# Substitutions in a minibinder against a Marinimicrobia rhodanese domain

The target is a rhodanese domain-containing protein from a Marinimicrobia bacterium.

Target sequence: MKSIDVLELKKIMDEKQKYTLLDVREQNEVNHASINPHTHIPLGDIVNRSVELTKKQPIIVMCHTGVRSAQACEVLTKLDFDVYNLDGGIDMWSKSVDPTVPIY

Starting binder: SEEERERLARDKRIARELTRRVRRLSDPEEAVELARRYAAENADSLRVQLQAALISKYARRMPLDEAIEKIDESVEEFDETMEALLARQ

A model of the two together, with the target as the first chain:
Amino acid sequence: MKSIDVLELKKIMDEKQKYTLLDVREQNEVNHASINPHTHIPLGDIVNRSVELTKKQPIIVMCHTGVRSAQACEVLTKLDFDVYNLDGGIDMWSKSVDPTVPIY
Amino acid sequence: SEEERERLARDKRIARELTRRVRRLSDPEEAVELARRYAAENADSLRVQLQAALISKYARRMPLDEAIEKIDESVEEFDETMEALLARQ
Repeated sequence: MKSIDVLELKKIMDEKQKYTLLDVREQNEVNHASINPHTHIPLGDIVNRSVELTKKQPIIVMCHTGVRSAQACEVLTKLDFDVYNLDGGIDMWSKSVDPTVPIY
Repeated sequence: SEEERERLARDKRIARELTRRVRRLSDPEEAVELARRYAAENADSLRVQLQAALISKYARRMPLDEAIEKIDESVEEFDETMEALLARQ
């Protein structure tokens, strides 16, 4: 399983590289805090809604701390997507990159 | 957790049943339809959803016995990785 940390994601965003940020948390978690811009597909819907995702650029998959997104990465890898797990999830992003994002 | 591991084990049994039934078919469209039925009946299972999606991916692209072999290799790796992820929780 491929992964990146939150500083690598920040660099990708600052350099305006092409990517999809995929949030696999539940809707109430997204309502509380998010990294933007993002695509939101809860983990349980990831297979059914994988047709919404492009294969033309890497997908960085995130959740709260990286566990649910690791599961999503394994599913999406089998469906031929180029995926990376965001180590530490939005929790590490809030702590290390953007303190305006609420922790929970 | 033990509950998540038990759910994965149950879902693997359902996925193997689907594979056994697909193996007895010769028509790829029948295989895809059967896979869609399993996915609909098991909407809460990532493992069954993945099995069905892989059948739909390969059944129209190669003979069914070749498709099943590719799917079995792919899901064996997936299952091992998922079991390892769940054990570390």

All structures and binding effects described here are predicted by computation, not measured at the bench.

## Round 1

Binder Lys57 goes to Arg and Ser74 to Ile. Lys57 forms a salt bridge with target Asp80, and Ser74 makes a backbone hydrogen bond with target Lys78. Swapped into the starting design, the pair is predicted to boost binding.

Arg57 keeps the bridge, though it lies near the target's positive Lys55. Ile74 rests against Lys78, and binder Glu77, Met82 and Leu85 gain contacts. Closer packing may explain the gain, but neither substitution can be credited alone. This design becomes the parent, the base for further substitutions.

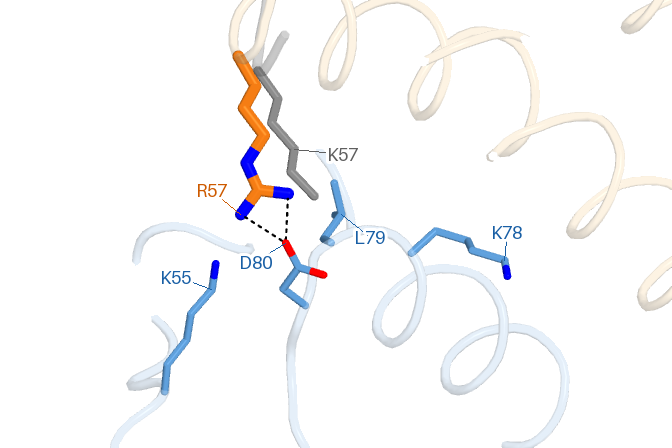
Lys57 to Arg, with the old side chain in gray, the new one in orange and target Lys55, Lys78, Leu79 and Asp80 in blue. Throughout, dashed lines are the polar contacts of just the one model drawn; the text counts only contacts that most of the models share.

## Round 2

Binder Thr81, which lies against target Glu74, goes to Glu. Our model suggests that this enhances recognition of the target.

Glu81 forms a salt bridge with target Lys78, and binder Gln89 gains a hydrogen bond to target Gln71. Together these probably outweigh placing another negative charge near Glu74. The new parent carries Arg57, Ile74 and Glu81.

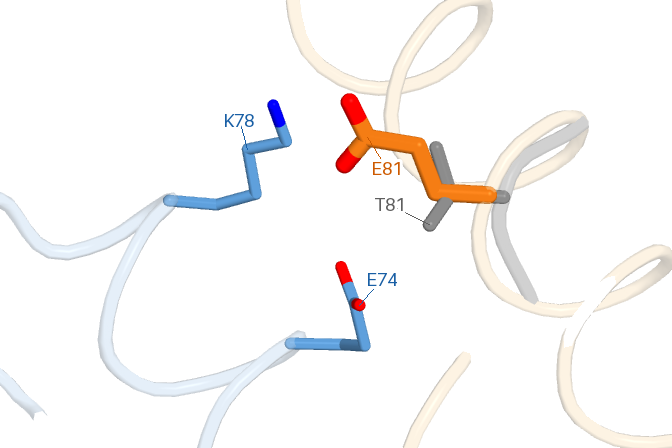
Thr81 to Glu, with target Glu74 and Lys78.

## Round 3

Binder Glu77 goes to Arg and Leu85 to Ile. Glu77 lies along target Lys78 in a salt bridge, while Leu85 touches target Ala70 and Gln71. Swapping in both is expected to leave a weaker binder.

Ile85 keeps the leucine's partners, but Arg77 only grazes Lys78, and binder Gln89 loses its hydrogen bonds. Charge reversal beside the lysine is a plausible cause, though Ile85 may contribute. The parent stays.

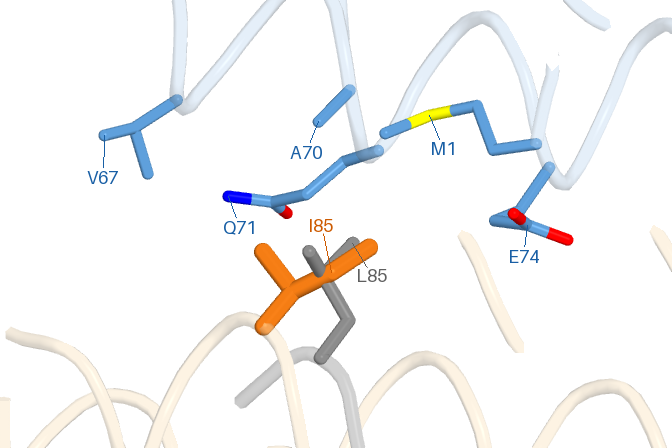
Leu85 to Ile, with target Val67, Ala70, Gln71 and Glu74.

## Round 4

Binder Leu85, seated against target Ala70 and Gln71, goes to Trp. In the parent, this change is predicted to impair binding severely.

Trp85 touches target Met1, Val67 and Ala70 but leaves Gln71. Binder Gln89 loses its hold on Val67, and Arg57 its hydrogen bond to the target's Leu79 backbone. The bulky ring may shift how the binder sits. The substitution is dropped.

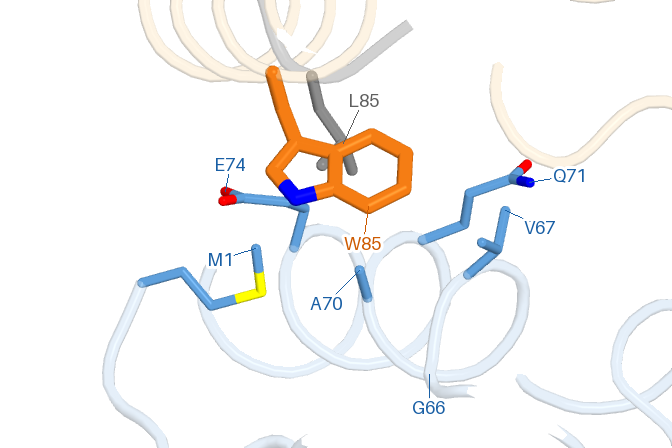
Leu85 to Trp, with target Met1, Val67, Ala70 and Gln71.

## Round 5

Binder Leu46, in contact with target Leu43 and Val75, goes to Glu. Our model suggests that this greatly hinders recognition.

Glu46 touches only target Gly44, and binder Leu50 loses contact with target Lys78. A carboxylate is costly to strip of water, so it probably cannot replace leucine on this hydrophobic patch. Leu46 is retained.

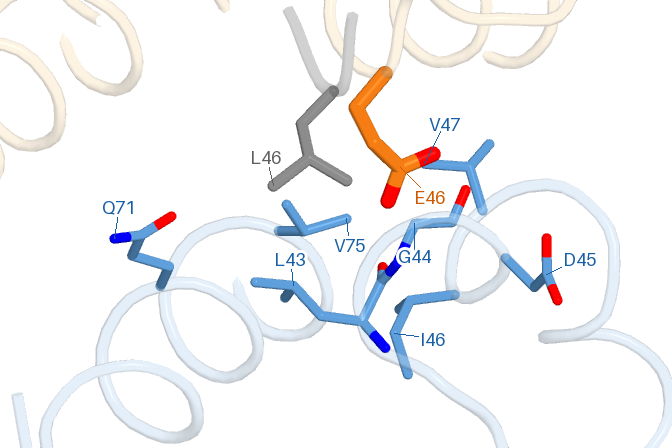
Leu46 to Glu, with target Leu43, Gly44 and Val75.

## Round 6

Binder Phe78, whose ring covers target Glu74, Val75 and Lys78, goes to Tyr. Swapping in tyrosine is expected to leave about as good a binder.

Tyr78 meets the same residues. The ring seems to do the work, with the added hydroxyl tolerated but finding no evident partner. The parent keeps Phe78.

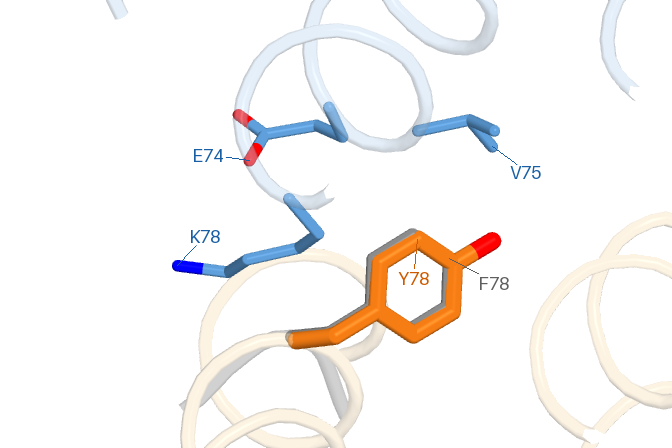
Phe78 to Tyr, with target Glu74, Val75 and Lys78.

## Round 7

Binder Leu85 goes to Tyr and Gln89 to Arg. Leu85 touches target Ala70 and Gln71; Gln89 lies against target Val67 and hydrogen-bonds to its backbone and to Gln71. Introduced into the parent, the pair sharply impairs predicted binding.

Tyr85 trades Gln71 for target Met1, Arg89 finds no lasting partner, and Arg57 loses its backbone hydrogen bond. Tyrosine may be too bulky, as tryptophan seems to be, but its effect cannot be separated from losing Gln89. Neither is kept.

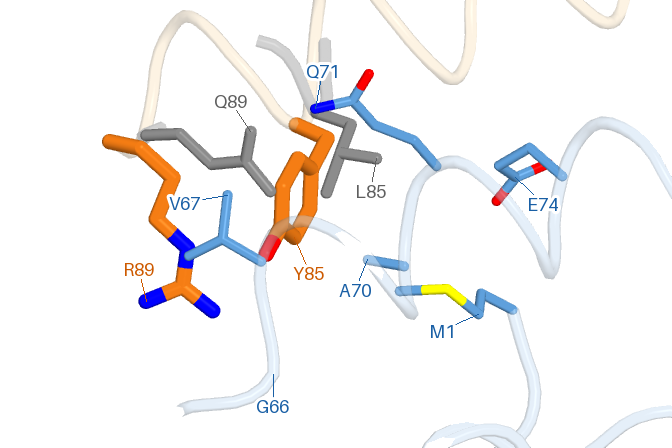
Leu85 to Tyr and Gln89 to Arg, with target Met1, Val67, Ala70 and Gln71.

## Round 8

Binder Glu4, in the first helix and hydrogen-bonded to target Gln71, goes to Tyr. Our model suggests that this hinders recognition.

Tyr4 also bonds to Gln71, but binder Gln89 loses its hydrogen bonds to Gln71 and Val67. The ring may disturb the polar arrangement around Gln71, so preserving the local bond appears insufficient. Glu4 stays.

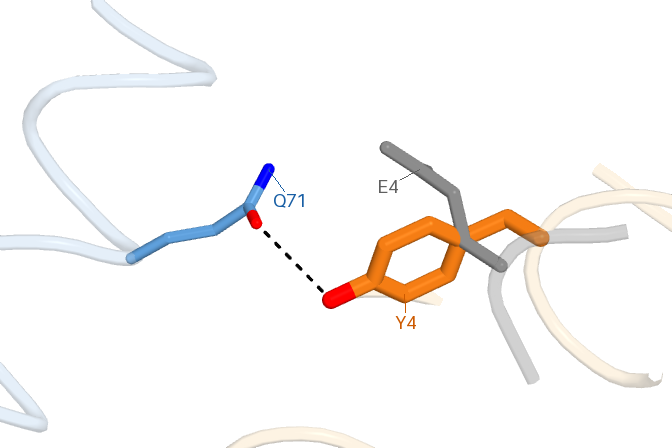
Glu4 to Tyr, with target Gln71.

## Round 9

Binder Leu85, next to target Ala70 and Gln71, goes to Phe. Swapping it in is expected to leave a much weaker binder.

Like tryptophan, Phe85 reaches target Met1 and Val67 while leaving Gln71, and Gln89 loses its hydrogen bonds. Phenylalanine has no polar group, so ring size and shape are the likely problem shared by the aromatics here. The parent is unchanged.

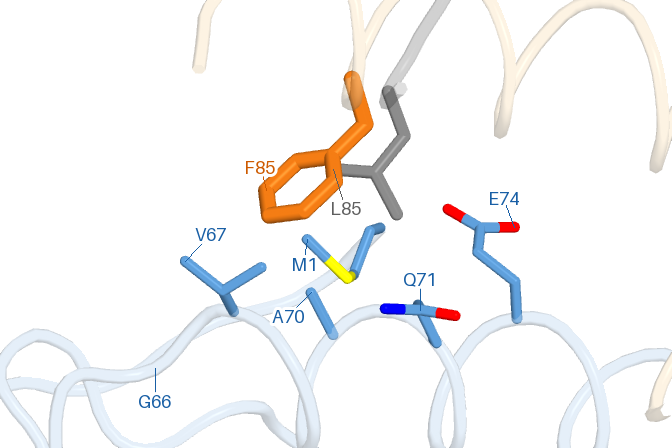
Leu85 to Phe, with target Met1, Val67, Ala70 and Gln71.

## Round 10

Binder Arg57 goes back to Lys, and Phe78 goes to Ala. In the parent, Arg57 bridges to target Asp80, touches Leu79 and bonds to its backbone; Phe78 covers target Glu74, Val75 and Lys78. Together the changes are predicted to impair binding severely.

Lys57 keeps the bridge but loses Leu79, and Ala78 reaches only Lys78. Binder Met82 and Gln89 also lose contacts. Removing the ring probably leaves a gap, though the lysine may share the cost. Both are discarded.

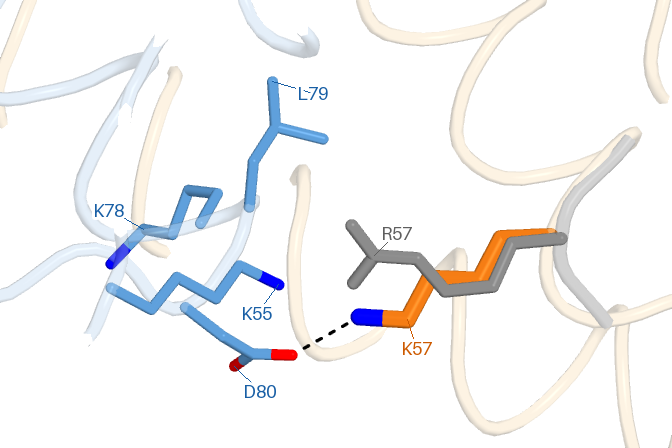
Arg57 to Lys, with target Lys55, Lys78, Leu79 and Asp80.

## Round 11

Binder Ile74 returns to Ser and Glu81 to Thr. Both parent residues engage target Lys78, the first by packing and the second by a salt bridge. Our model suggests that reverting them hinders recognition.

Ser74 regains its backbone hydrogen bond and Thr81 its contact with target Glu74, but Glu77 no longer nestles against Lys78 and Gln89 loses its hydrogen bonds. The result fits round 2 without showing what Ile74 adds alone. The parent stands.

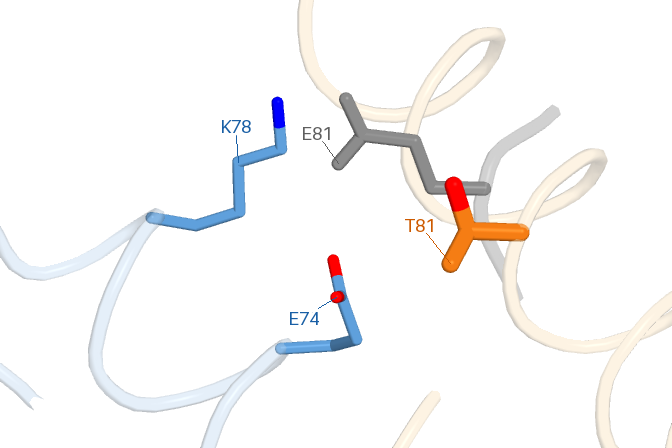
Glu81 to Thr, with target Glu74 and Lys78.

## Round 12

Binder Glu77, salt-bridged to target Lys78 and lying along it, goes to Tyr. Swapping in tyrosine is expected to leave a far weaker binder.

Tyr77 scarcely reaches Lys78, and binder Arg57 and Gln89 lose hydrogen bonds. Together with round 3, this suggests that the lysine needs an acidic partner here. Glu77 is retained.

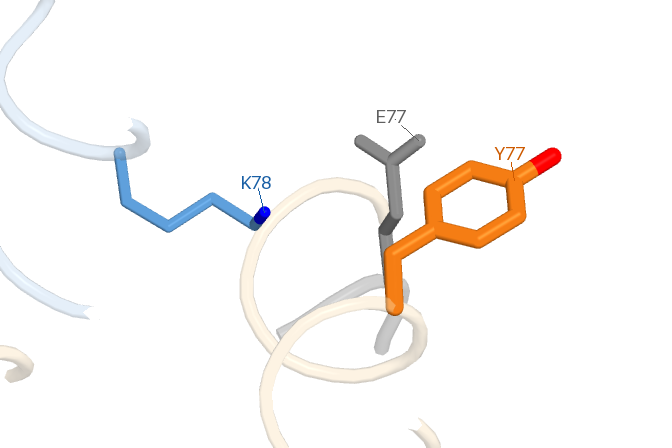
Glu77 to Tyr, with target Lys78.

## Round 13

Binder Ala53 goes to Leu and Arg57 to His. Ala53 only brushes target Val47 and Leu79, while Arg57 engages Leu79 and Asp80. Placed in the parent, the pair is predicted to impair binding.

Leu53 makes fuller contact with Val47 and Leu79, but His57 holds nothing consistently, and binder Leu50 loses target Lys78. Histidine, shorter and mostly neutral, probably cannot replace the salt bridge; the effect of Leu53 alone is unknown. Neither is carried forward.

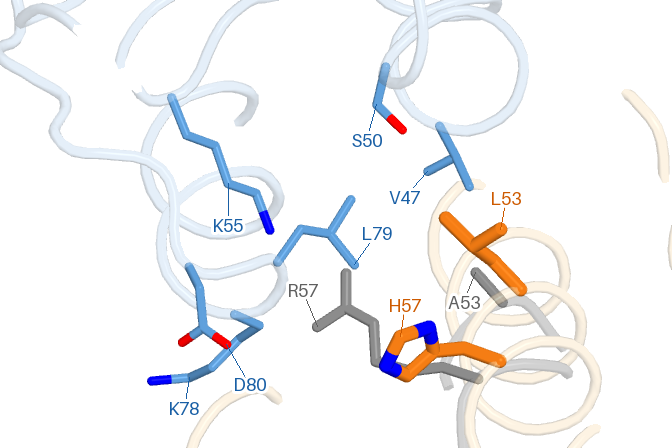
Ala53 to Leu and Arg57 to His, with target Val47, Leu79 and Asp80.

## Round 14

The binder's terminal Gln89, which touches target Val67 and hydrogen-bonds to its backbone and to Gln71, goes to Leu. Our model suggests that this hinders recognition.

Leu89 still touches Val67, but its side chain cannot form hydrogen bonds. The glutamine's amide therefore seems to matter, and Gln89 stays.

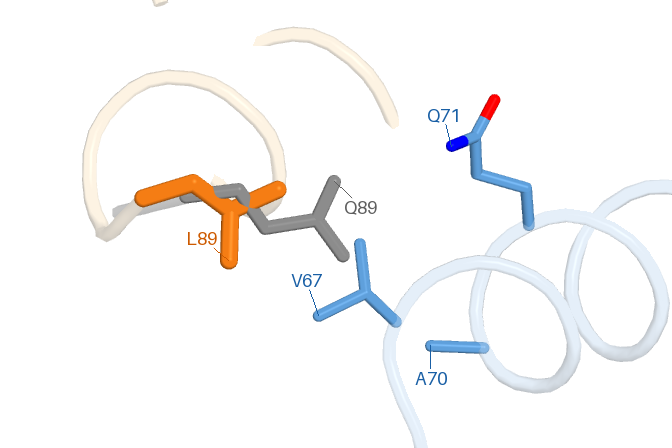
Gln89 to Leu, with target Val67, Ala70 and Gln71.

## Round 15

Binder Leu46 goes to Ile and Phe78 to Arg. Both parent residues touch target Val75; Leu46 also meets Leu43, and Phe78 meets Glu74 and Lys78. Swapping in both is expected to leave a much weaker binder.

The binder has no reliably predicted placement, so new contacts cannot be read. A positive charge near Val75 and Lys78 may be harmful, as may the altered branching at position 46. The parent remains.

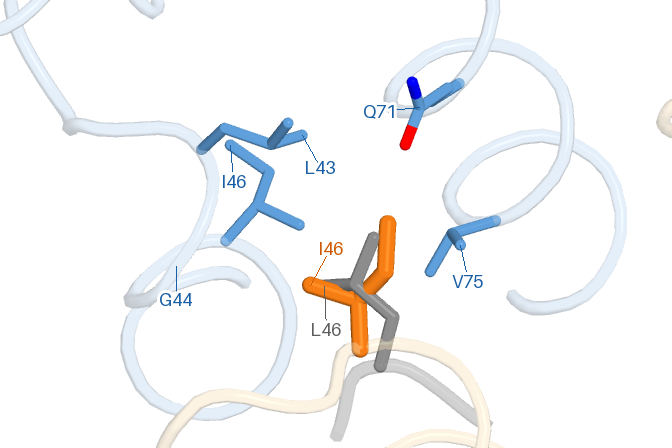
Binder Leu46 to Ile, with target Leu43, Gly44 and Val75.

## Round 16

Binder Leu54 goes to Ile and Met82 to Leu. Leu54 lightly touches target Lys78 and Leu79, and Met82 spans target Gln71 and Glu74. In the parent, these changes are predicted to impair binding heavily.

Ile54 has no persistent target contact, Leu82 keeps only Gln71, and Gln89 loses its hydrogen bonds. Methionine's reach may matter, or isoleucine may sit poorly in its helix, but the contacts do not fully explain so large a loss. Both are dropped.

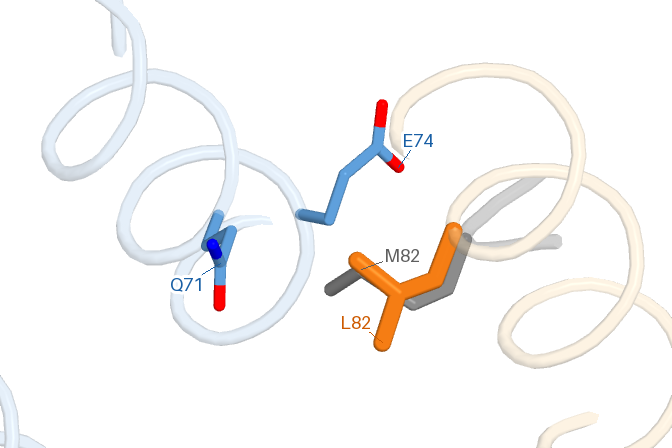
Met82 to Leu, with target Gln71 and Glu74.

## Round 17

Binder Glu77, the salt-bridge partner of target Lys78, goes to Asp. Our model suggests that this leaves recognition about the same.

Asp77 keeps both packing and bridge, so charge appears to matter more than length. Binder Glu81 loses its own bridge to Lys78 at no clear cost, which cautions against crediting round 2 to that bridge alone. The parent keeps Glu77.

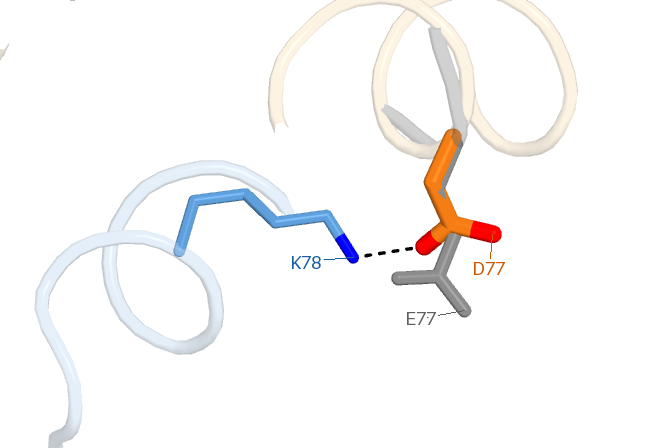
Glu77 to Asp, with target Lys78.

## Round 18

Binder Ile74 goes to Glu and Phe78 to Asn. Both parent residues lie against target Lys78, and Phe78 also covers target Glu74 and Val75. Swapping in both is expected to leave a far weaker binder.

The modelled complex is too uncertain to assign contacts. Replacing hydrophobic side chains with polar ones probably undermines the packing, though their shares are unknown. The parent is unchanged.

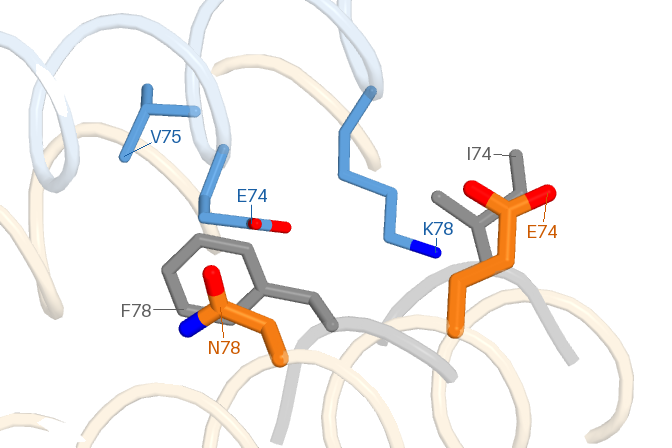
Binder Ile74 to Glu and Phe78 to Asn, with target Glu74, Val75 and Lys78.

## The best design

The best design comes from round 2 and carries Lys57 to Arg, Ser74 to Ile and Thr81 to Glu. It is predicted to bind better than the start, with a confidently modelled interface.

Final binder: SEEERERLARDKRIARELTRRVRRLSDPEEAVELARRYAAENADSLRVQLQAALISRYARRMPLDEAIEKIDEIVEEFDEEMEALLARQ

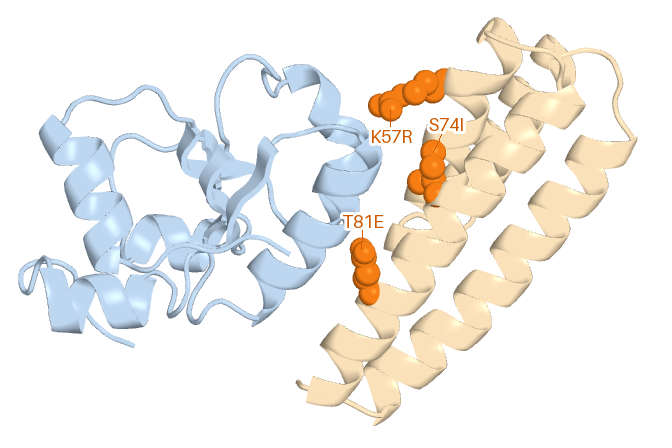
The final complex, with the target in pale blue, the binder in pale orange and side chains that differ from the start as orange spheres.

## What this target wants

The predictions favor a binder whose third and fourth helices cover the target's hydrophobic residues. Binder Leu46 meets Leu43 and Val75, Gln49 meets Val47, and Leu50 meets Lys78 and Leu79. Position 46 should stay hydrophobic, and position 78 suits Phe or Tyr. Every design lacking that ring fares far worse, though each carries another substitution.

Around target Lys78, the predictions favor Glu or Asp at binder position 77 and Glu over Thr at 81, with Ile74 alongside. Arg57 serves target Leu79 and Asp80, although neither it nor Ile74 is tested alone.

Near target Val67, Ala70 and Gln71, the favored binder residues are Met82, a modestly sized Leu85, and the hydrogen-bonding Glu4 and Gln89. The predictions argue against aromatics at 85, tyrosine at 4 or 77, an acid at 46 and leucine at 89.